Engineer: The target is the putative ribosomal N-acetyltransferase YdaF from Eubacteriales.

Target sequence: MLNHKGTKEIHTNRLLLRKYRLSDAGEMFENYANDDRVTKYLSWKTYSKLSDIIPFLEMSIKDYEKMGTYHWAIEYEGKMIGSIAVMSVDDLRNNCEVGYCIGYEFWNKGITSEALAAVISFLFKEVGMHRVLAKHDVENPASGEVMKKCGMTYEGRLKEYYLRHDGTYSDALVYGIVNENS

Starting minibinder: LSELFKDFAGKIPKKEFDDFVEDLYKTAKALFGEMSEEEIVDILYRIYGKKYLPYSRDDFRERVLKLLEYVNQ

Folding the sequences together gives this model.
Amino acid sequence: MLNHKGTKEIHTNRLLLRKYRLSDAGEMFENYANDDRVTKYLSWKTYSKLSDIIPFLEMSIKDYEKMGTYHWAIEYEGKMIGSIAVMSVDDLRNNCEVGYCIGYEFWNKGITSEALAAVISFLFKEVGMHRVLAKHDVENPASGEVMKKCGMTYEGRLKEYYLRHDGTYSDALVYGIVNENS
Amino acid sequence: LSELFKDFAGKIPKKEFDDFVEDLYKTAKALFGEMSEEEIVDILYRIYGKKYLPYSRDDFRERVLKLLEYVNQ
Repeated sequence: MLNHKGTKEIHTNRLLLRKYRLSDAGEMFENYANDDRVTKYLSWKTYSKLSDIIPFLEMSIKDYEKMGTYHWAIEYEGKMIGSIAVMSVDDLRNNCEVGYCIGYEFWNKGITSEALAAVISFLFKEVGMHRVLAKHDVENPASGEVMKKCGMTYEGRLKEYYLRHDGTYSDALVYGIVNENS
Repeated sequence: LSELFKDFAGKIPKKEFDDFVEDLYKTAKALFGEMSEEEIVDILYRIYGKKYLPYSRDDFRERVLKLLEYVNQ
């Protein structure tokens, strides 16, 4: 059975993974939430108004009261530049899905893979997760490269799983990793 | 509220101006009491002040502080 820890701070060489706070609103908006290049392959639409981010942050902060909540801001060089979160948990089967994004200006620096590796390690070692899964749009292969760099392996293709913001359907590629010590 | 930004009102379409004022008010109201007034000014200036020049930072700050007085009522 999982030992839920909540959203504990995680420190890496370059990153601080921490809880959201309301003061993140500006950097979240500037660095990724208002940028269509970032949201193109994500389930949520670009925020066009700063005021629409506030309810998201308020809800996320309230959710930290639940020990099963794993929602991190990614802080790099003192700036909130992205997020990584557990999207769903199966407490019966001890598995979860992870999702992430970072601002366009911070791509191609190994930041996403550094964050993902740290979250997987935390979920395996401290929470007792047996399996972590991630999916990406077939037309976003860079996300798949992040997953492979973290030791995840390809497991399948879900036809027309995503409905993109432009109304077109796209396939999801599924990657997973199993905790050998669970 | 719109009178605080009247110098800007005639420089963009009315709907965009109304959306700007509403967005600013909602954000300020949500952040009031959660952080300092100067932090709120800094966030709002970074997002809106530069984008919606001709306000200087000081001019924008002055208007935001008056907006926060209104929110506090």

Analyst: Every structure and binding outcome here is a computational prediction, not a measurement.

Engineer: If we introduce K66R, should we expect the binder to improve?

Analyst: No, expect no meaningful change. Neither lysine nor arginine at this spot in the binder's fourth helix keeps contact with the target. Elsewhere, binder I47 loses touch with target G26, at no evident cost. The starting design remains our template, the best so far and the base for the next swap.

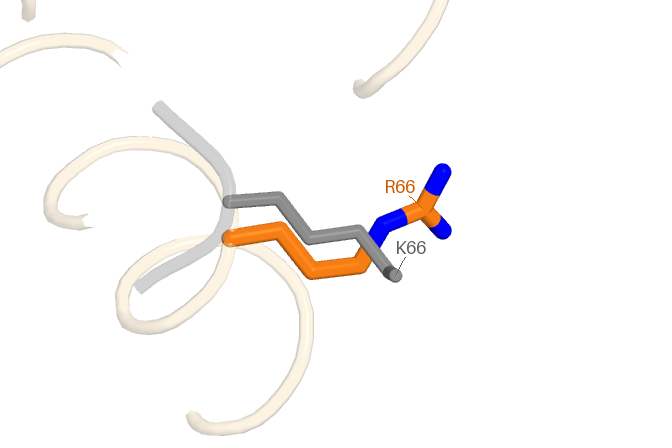
K66R, with no target residue near enough to draw; in close-ups, old side chains are gray, new ones orange and target residues blue. Dashes in these pictures mark polar contacts in a single prediction; a bond that most other predictions lack is treated as absent in the text.

Engineer: Relative to the template, would I47L be expected to raise or lower binding?

Analyst: Lower it, most likely. From the binder's third helix, I47 nestles against target G26, F29, E30 and L50. With leucine, the binder cannot be placed reliably. Both are hydrophobic and equal in size, so the inference is that isoleucine's branching near the backbone matters.

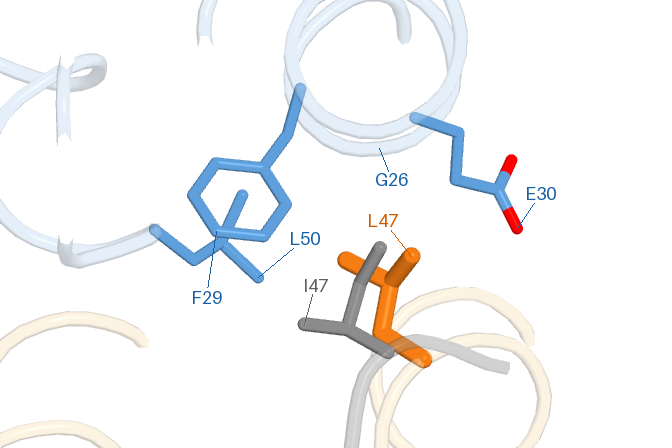
I47L beside target G26, F29, E30 and L50.

Engineer: Would D23E/E34M likely compromise the binder's hold?

Analyst: Yes, the predicted hold is far weaker. D23, in the binder's second helix, rests against target K49 and hydrogen-bonds to target S51, including its backbone. E34, in a binder loop, touches target L22. The variant has no dependable pose, and we cannot divide the blame between lengthening one acid and removing the other.

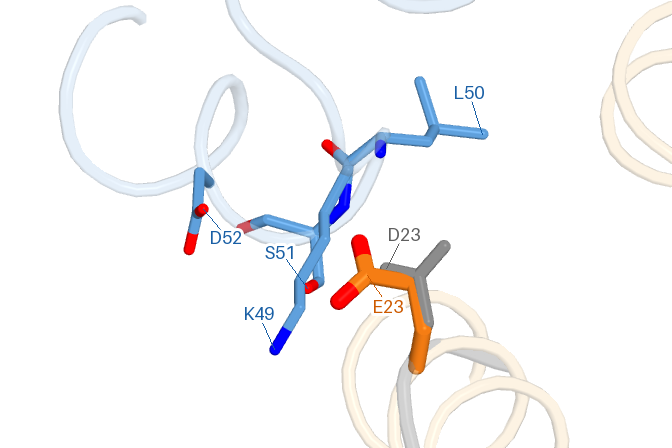
D23E overlaid on the template's pose, near target K49, L50, S51 and D52.

Engineer: If we introduce I47K, should we expect an improvement?

Analyst: No, expect a steep decline. The isoleucine's contacts with target G26, F29, E30 and L50 give way to an uncertain placement. Lysine could in principle pair with target E30, but a flexible, charged chain is probably a poor fit against the nonpolar F29 and L50.

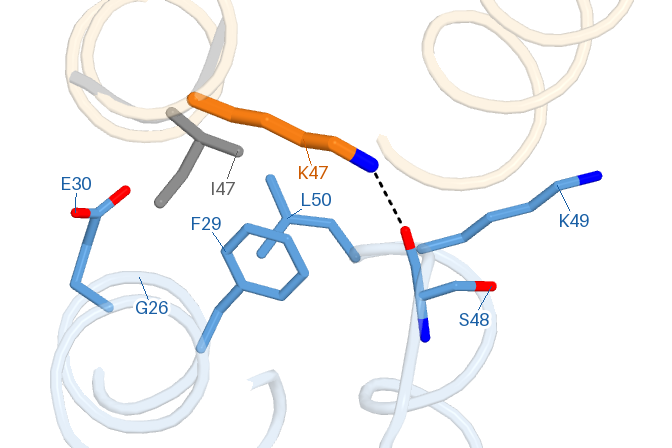
I47K with target G26, F29, E30 and S48 through L50.

Engineer: Would A30I be expected to raise or lower binding?

Analyst: Lower it sharply, most likely. A30, in the binder's second helix, sets its methyl group against target I54. With isoleucine, no convincing complex emerges. I infer that the surfaces approach too closely here for a bulky side chain.

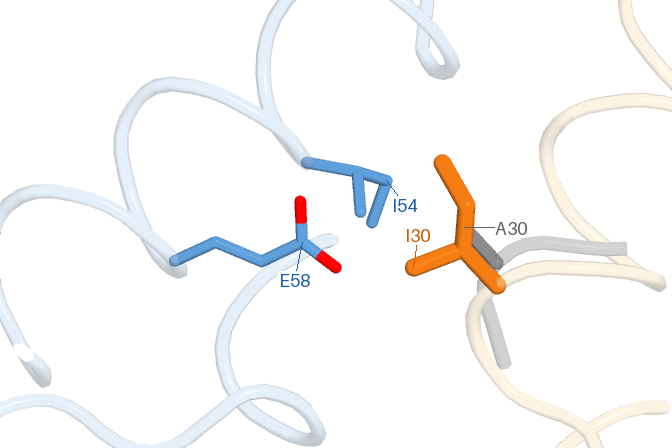
A30I near target I54 and E58.

Engineer: Would D23E/L31E likely compromise the hold?

Analyst: Yes, likely severely. In the template, binder D23 hydrogen-bonds to target S51, and L31, on the same binder helix, lies against target I54. The variant's position is unresolved. A charge beside that nonpolar residue could be costly, but D23E is again untested alone, so either swap could be responsible.

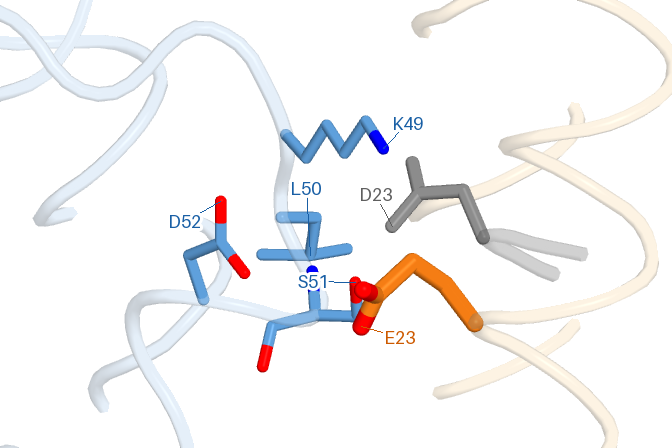
D23E superimposed on the template's pose, beside target K49 through D52.

Engineer: With I40L/R63M, should we expect the binder to improve?

Analyst: Yes, improvement is expected. Position 40 is in the binder's third helix and 63 in its fourth, and neither holds a lasting target contact before or after. The contacts don't explain the gain, and neither swap can be credited alone. Both enter the template.

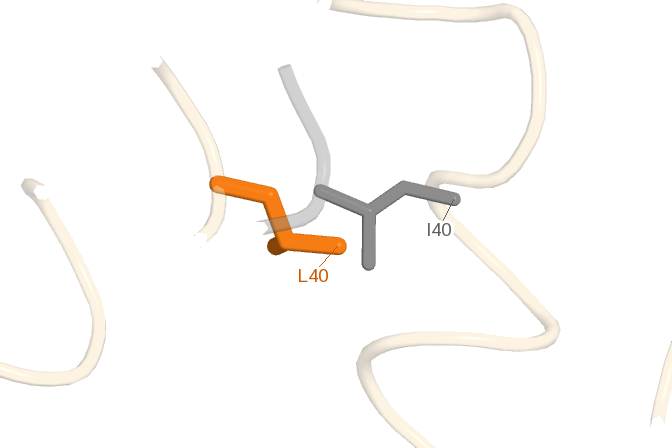
I40L, with no target residue close enough to show.

Engineer: Would L44A be expected to raise or lower binding?

Analyst: Neither; it would likely leave binding unchanged. L44, in the binder's third helix, only grazes target L50, and alanine gives up that touch. The leucine apparently contributes little to the interface. The template keeps L44.

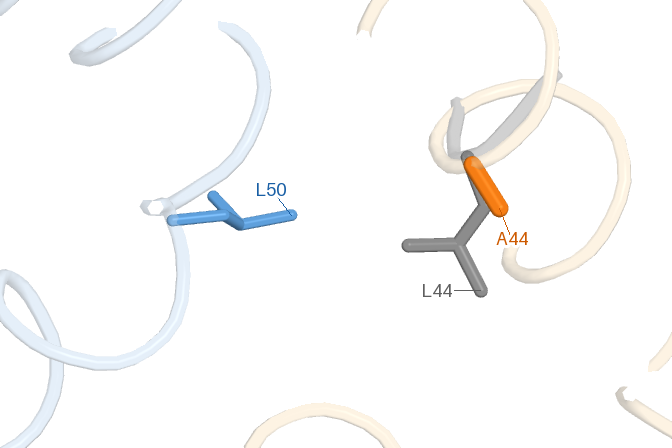
L44A next to target L50.

Engineer: Would A30L likely compromise the hold?

Analyst: Yes, a much weaker hold is predicted. Leucine still meets target I54, as alanine does, so the contacts alone don't explain it. Together with A30I, though, it suggests that extra bulk here keeps the binder from seating well.

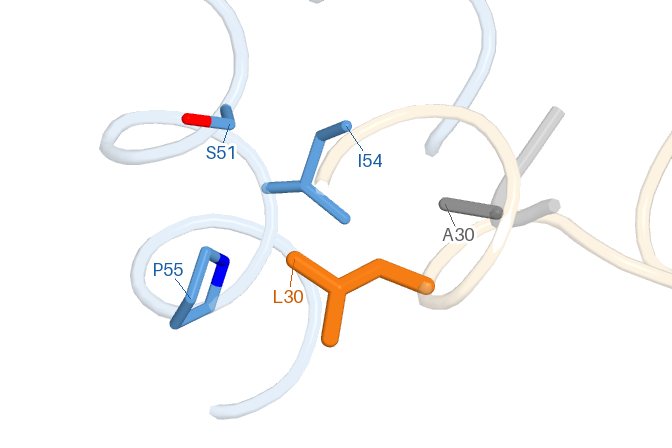
A30L among target S51, I54 and P55.

Engineer: If we introduce D23S, should we expect an improvement?

Analyst: No, expect a large decline. The binder's aspartate hydrogen-bonds to target S51 and its backbone, whereas the serine variant has no trustworthy pose. Serine is polar too, but may be too short to engage that patch.

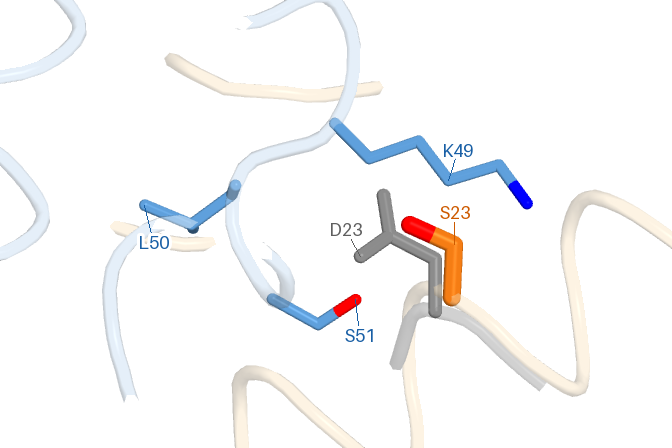
D23S laid over the template's pose, near target K49, L50 and S51.

Engineer: Would I43M be expected to raise or lower binding?

Analyst: Raise it, most likely. I43, in the binder's third helix, just brushes target G26, while methionine settles against it. Glycine has no side chain, so a longer, flexible nonpolar residue plausibly fills the space it leaves on the target's helix. M43 joins the template.

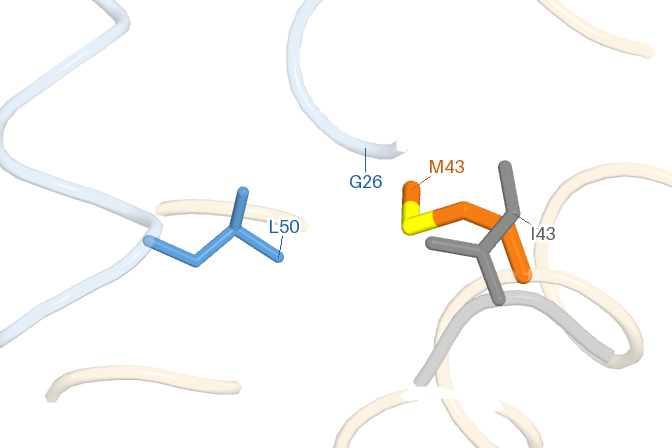
I43M with target G26 and L50.

Engineer: Would D23W likely compromise the hold?

Analyst: Yes, the predicted loss is large. Binder D23 touches target K49 and hydrogen-bonds to target S51, but with tryptophan the docking becomes uncertain. Its large, rigid ring probably fits this polar spot poorly.

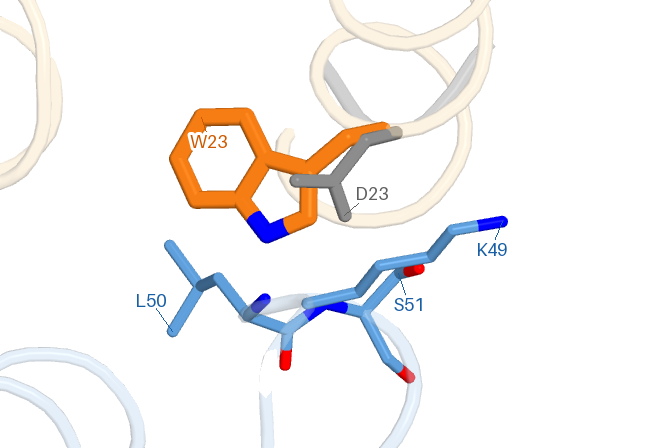
D23W overlaid on the template's pose, by target K49, L50 and S51.

Engineer: And with D23Q, should we expect the binder to improve?

Analyst: No, expect no meaningful change. Glutamine lies against target K49 and S51, without the aspartate's hydrogen bonds. So neither those bonds nor the negative charge appears indispensable. Given serine and tryptophan, I infer that a medium-sized polar side chain suits the position, though the glutamate designs remain ambiguous. D23 stays.

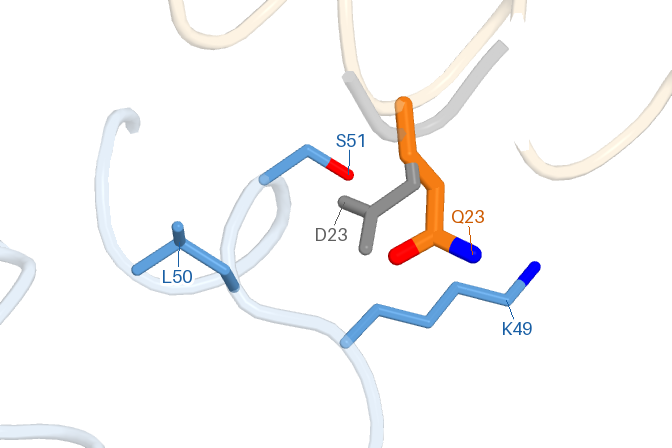
D23Q beside target K49, L50 and S51.

Engineer: Would L31V be expected to raise or lower binding?

Analyst: Neither; predicted binding is about level. In this template, binder L31 touches target L22 and I54. The shorter valine keeps L22, loses I54 and picks up target S23. Binder E34 also gains hydrogen bonds to target S23 and to the backbones of L22 and S23. These gains may simply offset the loss, and the template retains leucine.

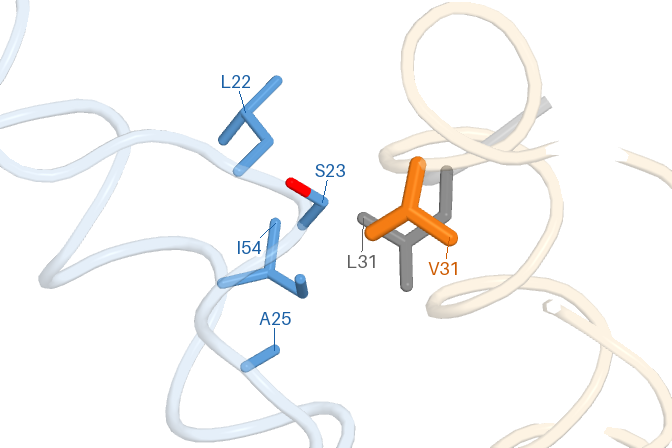
L31V near target L22, S23, A25 and I54.

Engineer: Would L44F likely compromise the hold?

Analyst: Unlikely; the hold would probably tighten. Where the binder's leucine only skims target L50, phenylalanine makes solid contact. Its broad ring presumably covers nonpolar surface that leucine hardly reaches, which also fits the neutral result with alanine. F44 goes into the template.

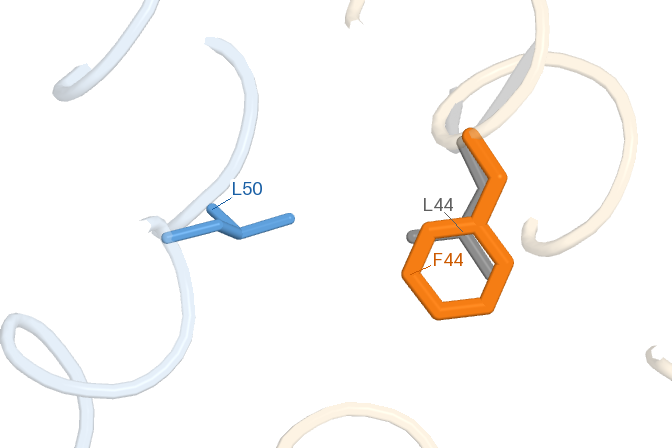
L44F against target L50.

Engineer: If we introduce F44Y/I47M, should we expect an improvement?

Analyst: No, expect a steep decline. Tyrosine at binder position 44 retains only a glancing contact with target L50. Methionine at 47 keeps target F29 and E30 but loses G26 and L50. Both positions loosen around L50, and this design alone cannot separate their effects.

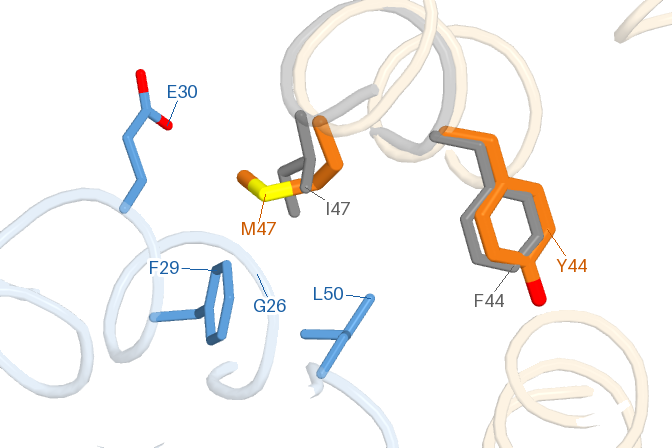
F44Y/I47M with target G26, F29, E30 and L50.

Engineer: Would Y48T be expected to raise or lower binding?

Analyst: Lower it greatly, most likely. Y48, in the binder's third helix, leans on target L50, and the threonine variant cannot be docked with confidence. A small polar side chain probably cannot replace the cover that the aromatic ring provides.

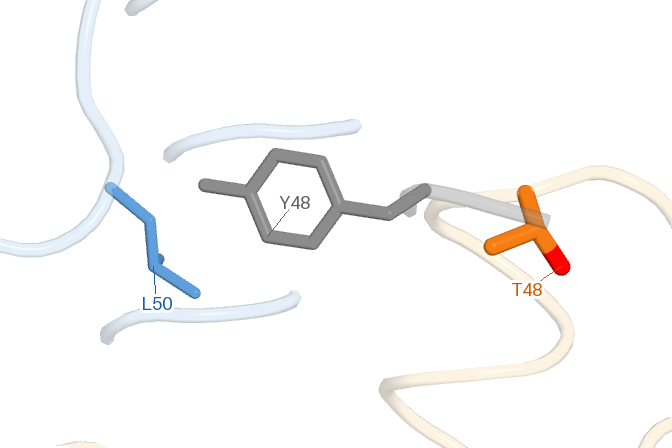
Y48T superimposed on the template's pose, near target L50.

Engineer: Would I47M alone likely compromise the hold?

Analyst: Yes, likely severely. Methionine again touches target F29 and E30 while losing the isoleucine's contacts with G26 and L50. This swap suffices for a large predicted drop, leaving the effect of F44Y unknown. With leucine and lysine also faring worse, the site appears to need isoleucine's particular shape. The template keeps I47.

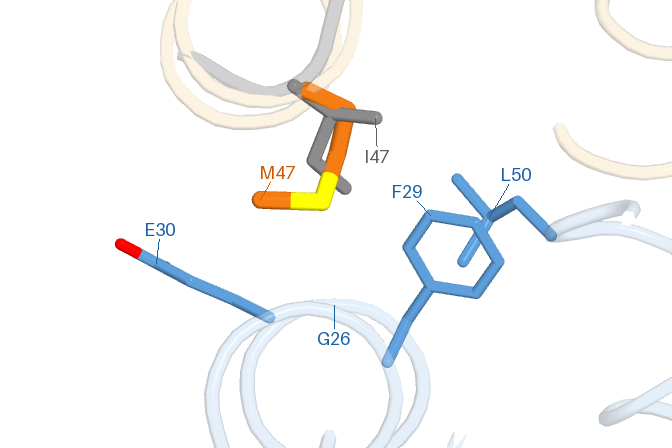
I47M beside target G26, F29, E30 and L50.

Engineer: Which design is best overall?

Analyst: The one carrying I40L/I43M/L44F/R63M. It is predicted to bind far better than the start, with a confidently modelled interface.

Final sequence: LSELFKDFAGKIPKKEFDDFVEDLYKTAKALFGEMSEEELVDMFYRIYGKKYLPYSRDDFREMVLKLLEYVNQ

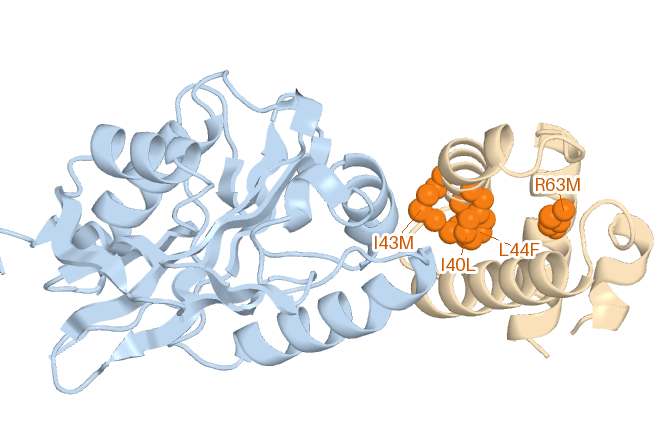
The final complex, with the target pale blue, the binder pale orange and side chains that differ from the start as orange spheres.

Engineer: What does this target want from a binder?

Analyst: The predictions favor close nonpolar coverage of target L50 and nearby G26 and F29. In the final design, binder T27, M43, F44, I47 and Y48 gather around L50. Isoleucine is preferred at 47, aromatic rings at 44 and 48, and methionine's reach at 43, facing target G26.

Against target I54, the predictions favor a small alanine at binder position 30. Next to it, leucine or valine serves at 31, reaching target L22. Target K49 and S51 suit aspartate at binder position 23, with glutamine about equal. Binder R46 forms a salt bridge with target E30, K26 touches target S51, and E34 and M35 meet target L22 and S23, though none of these binder residues is tested alone. L40 and M63 are favored as a pair, for reasons the contacts don't reveal.

The swaps to avoid, on these predictions, are bulk at binder position 30, serine or tryptophan at 23, threonine at 48, and leucine, methionine or lysine at 47. The favored way to add contact is to enlarge side chains that fall just short of the target, as at 43 and 44, while preserving those that already fit.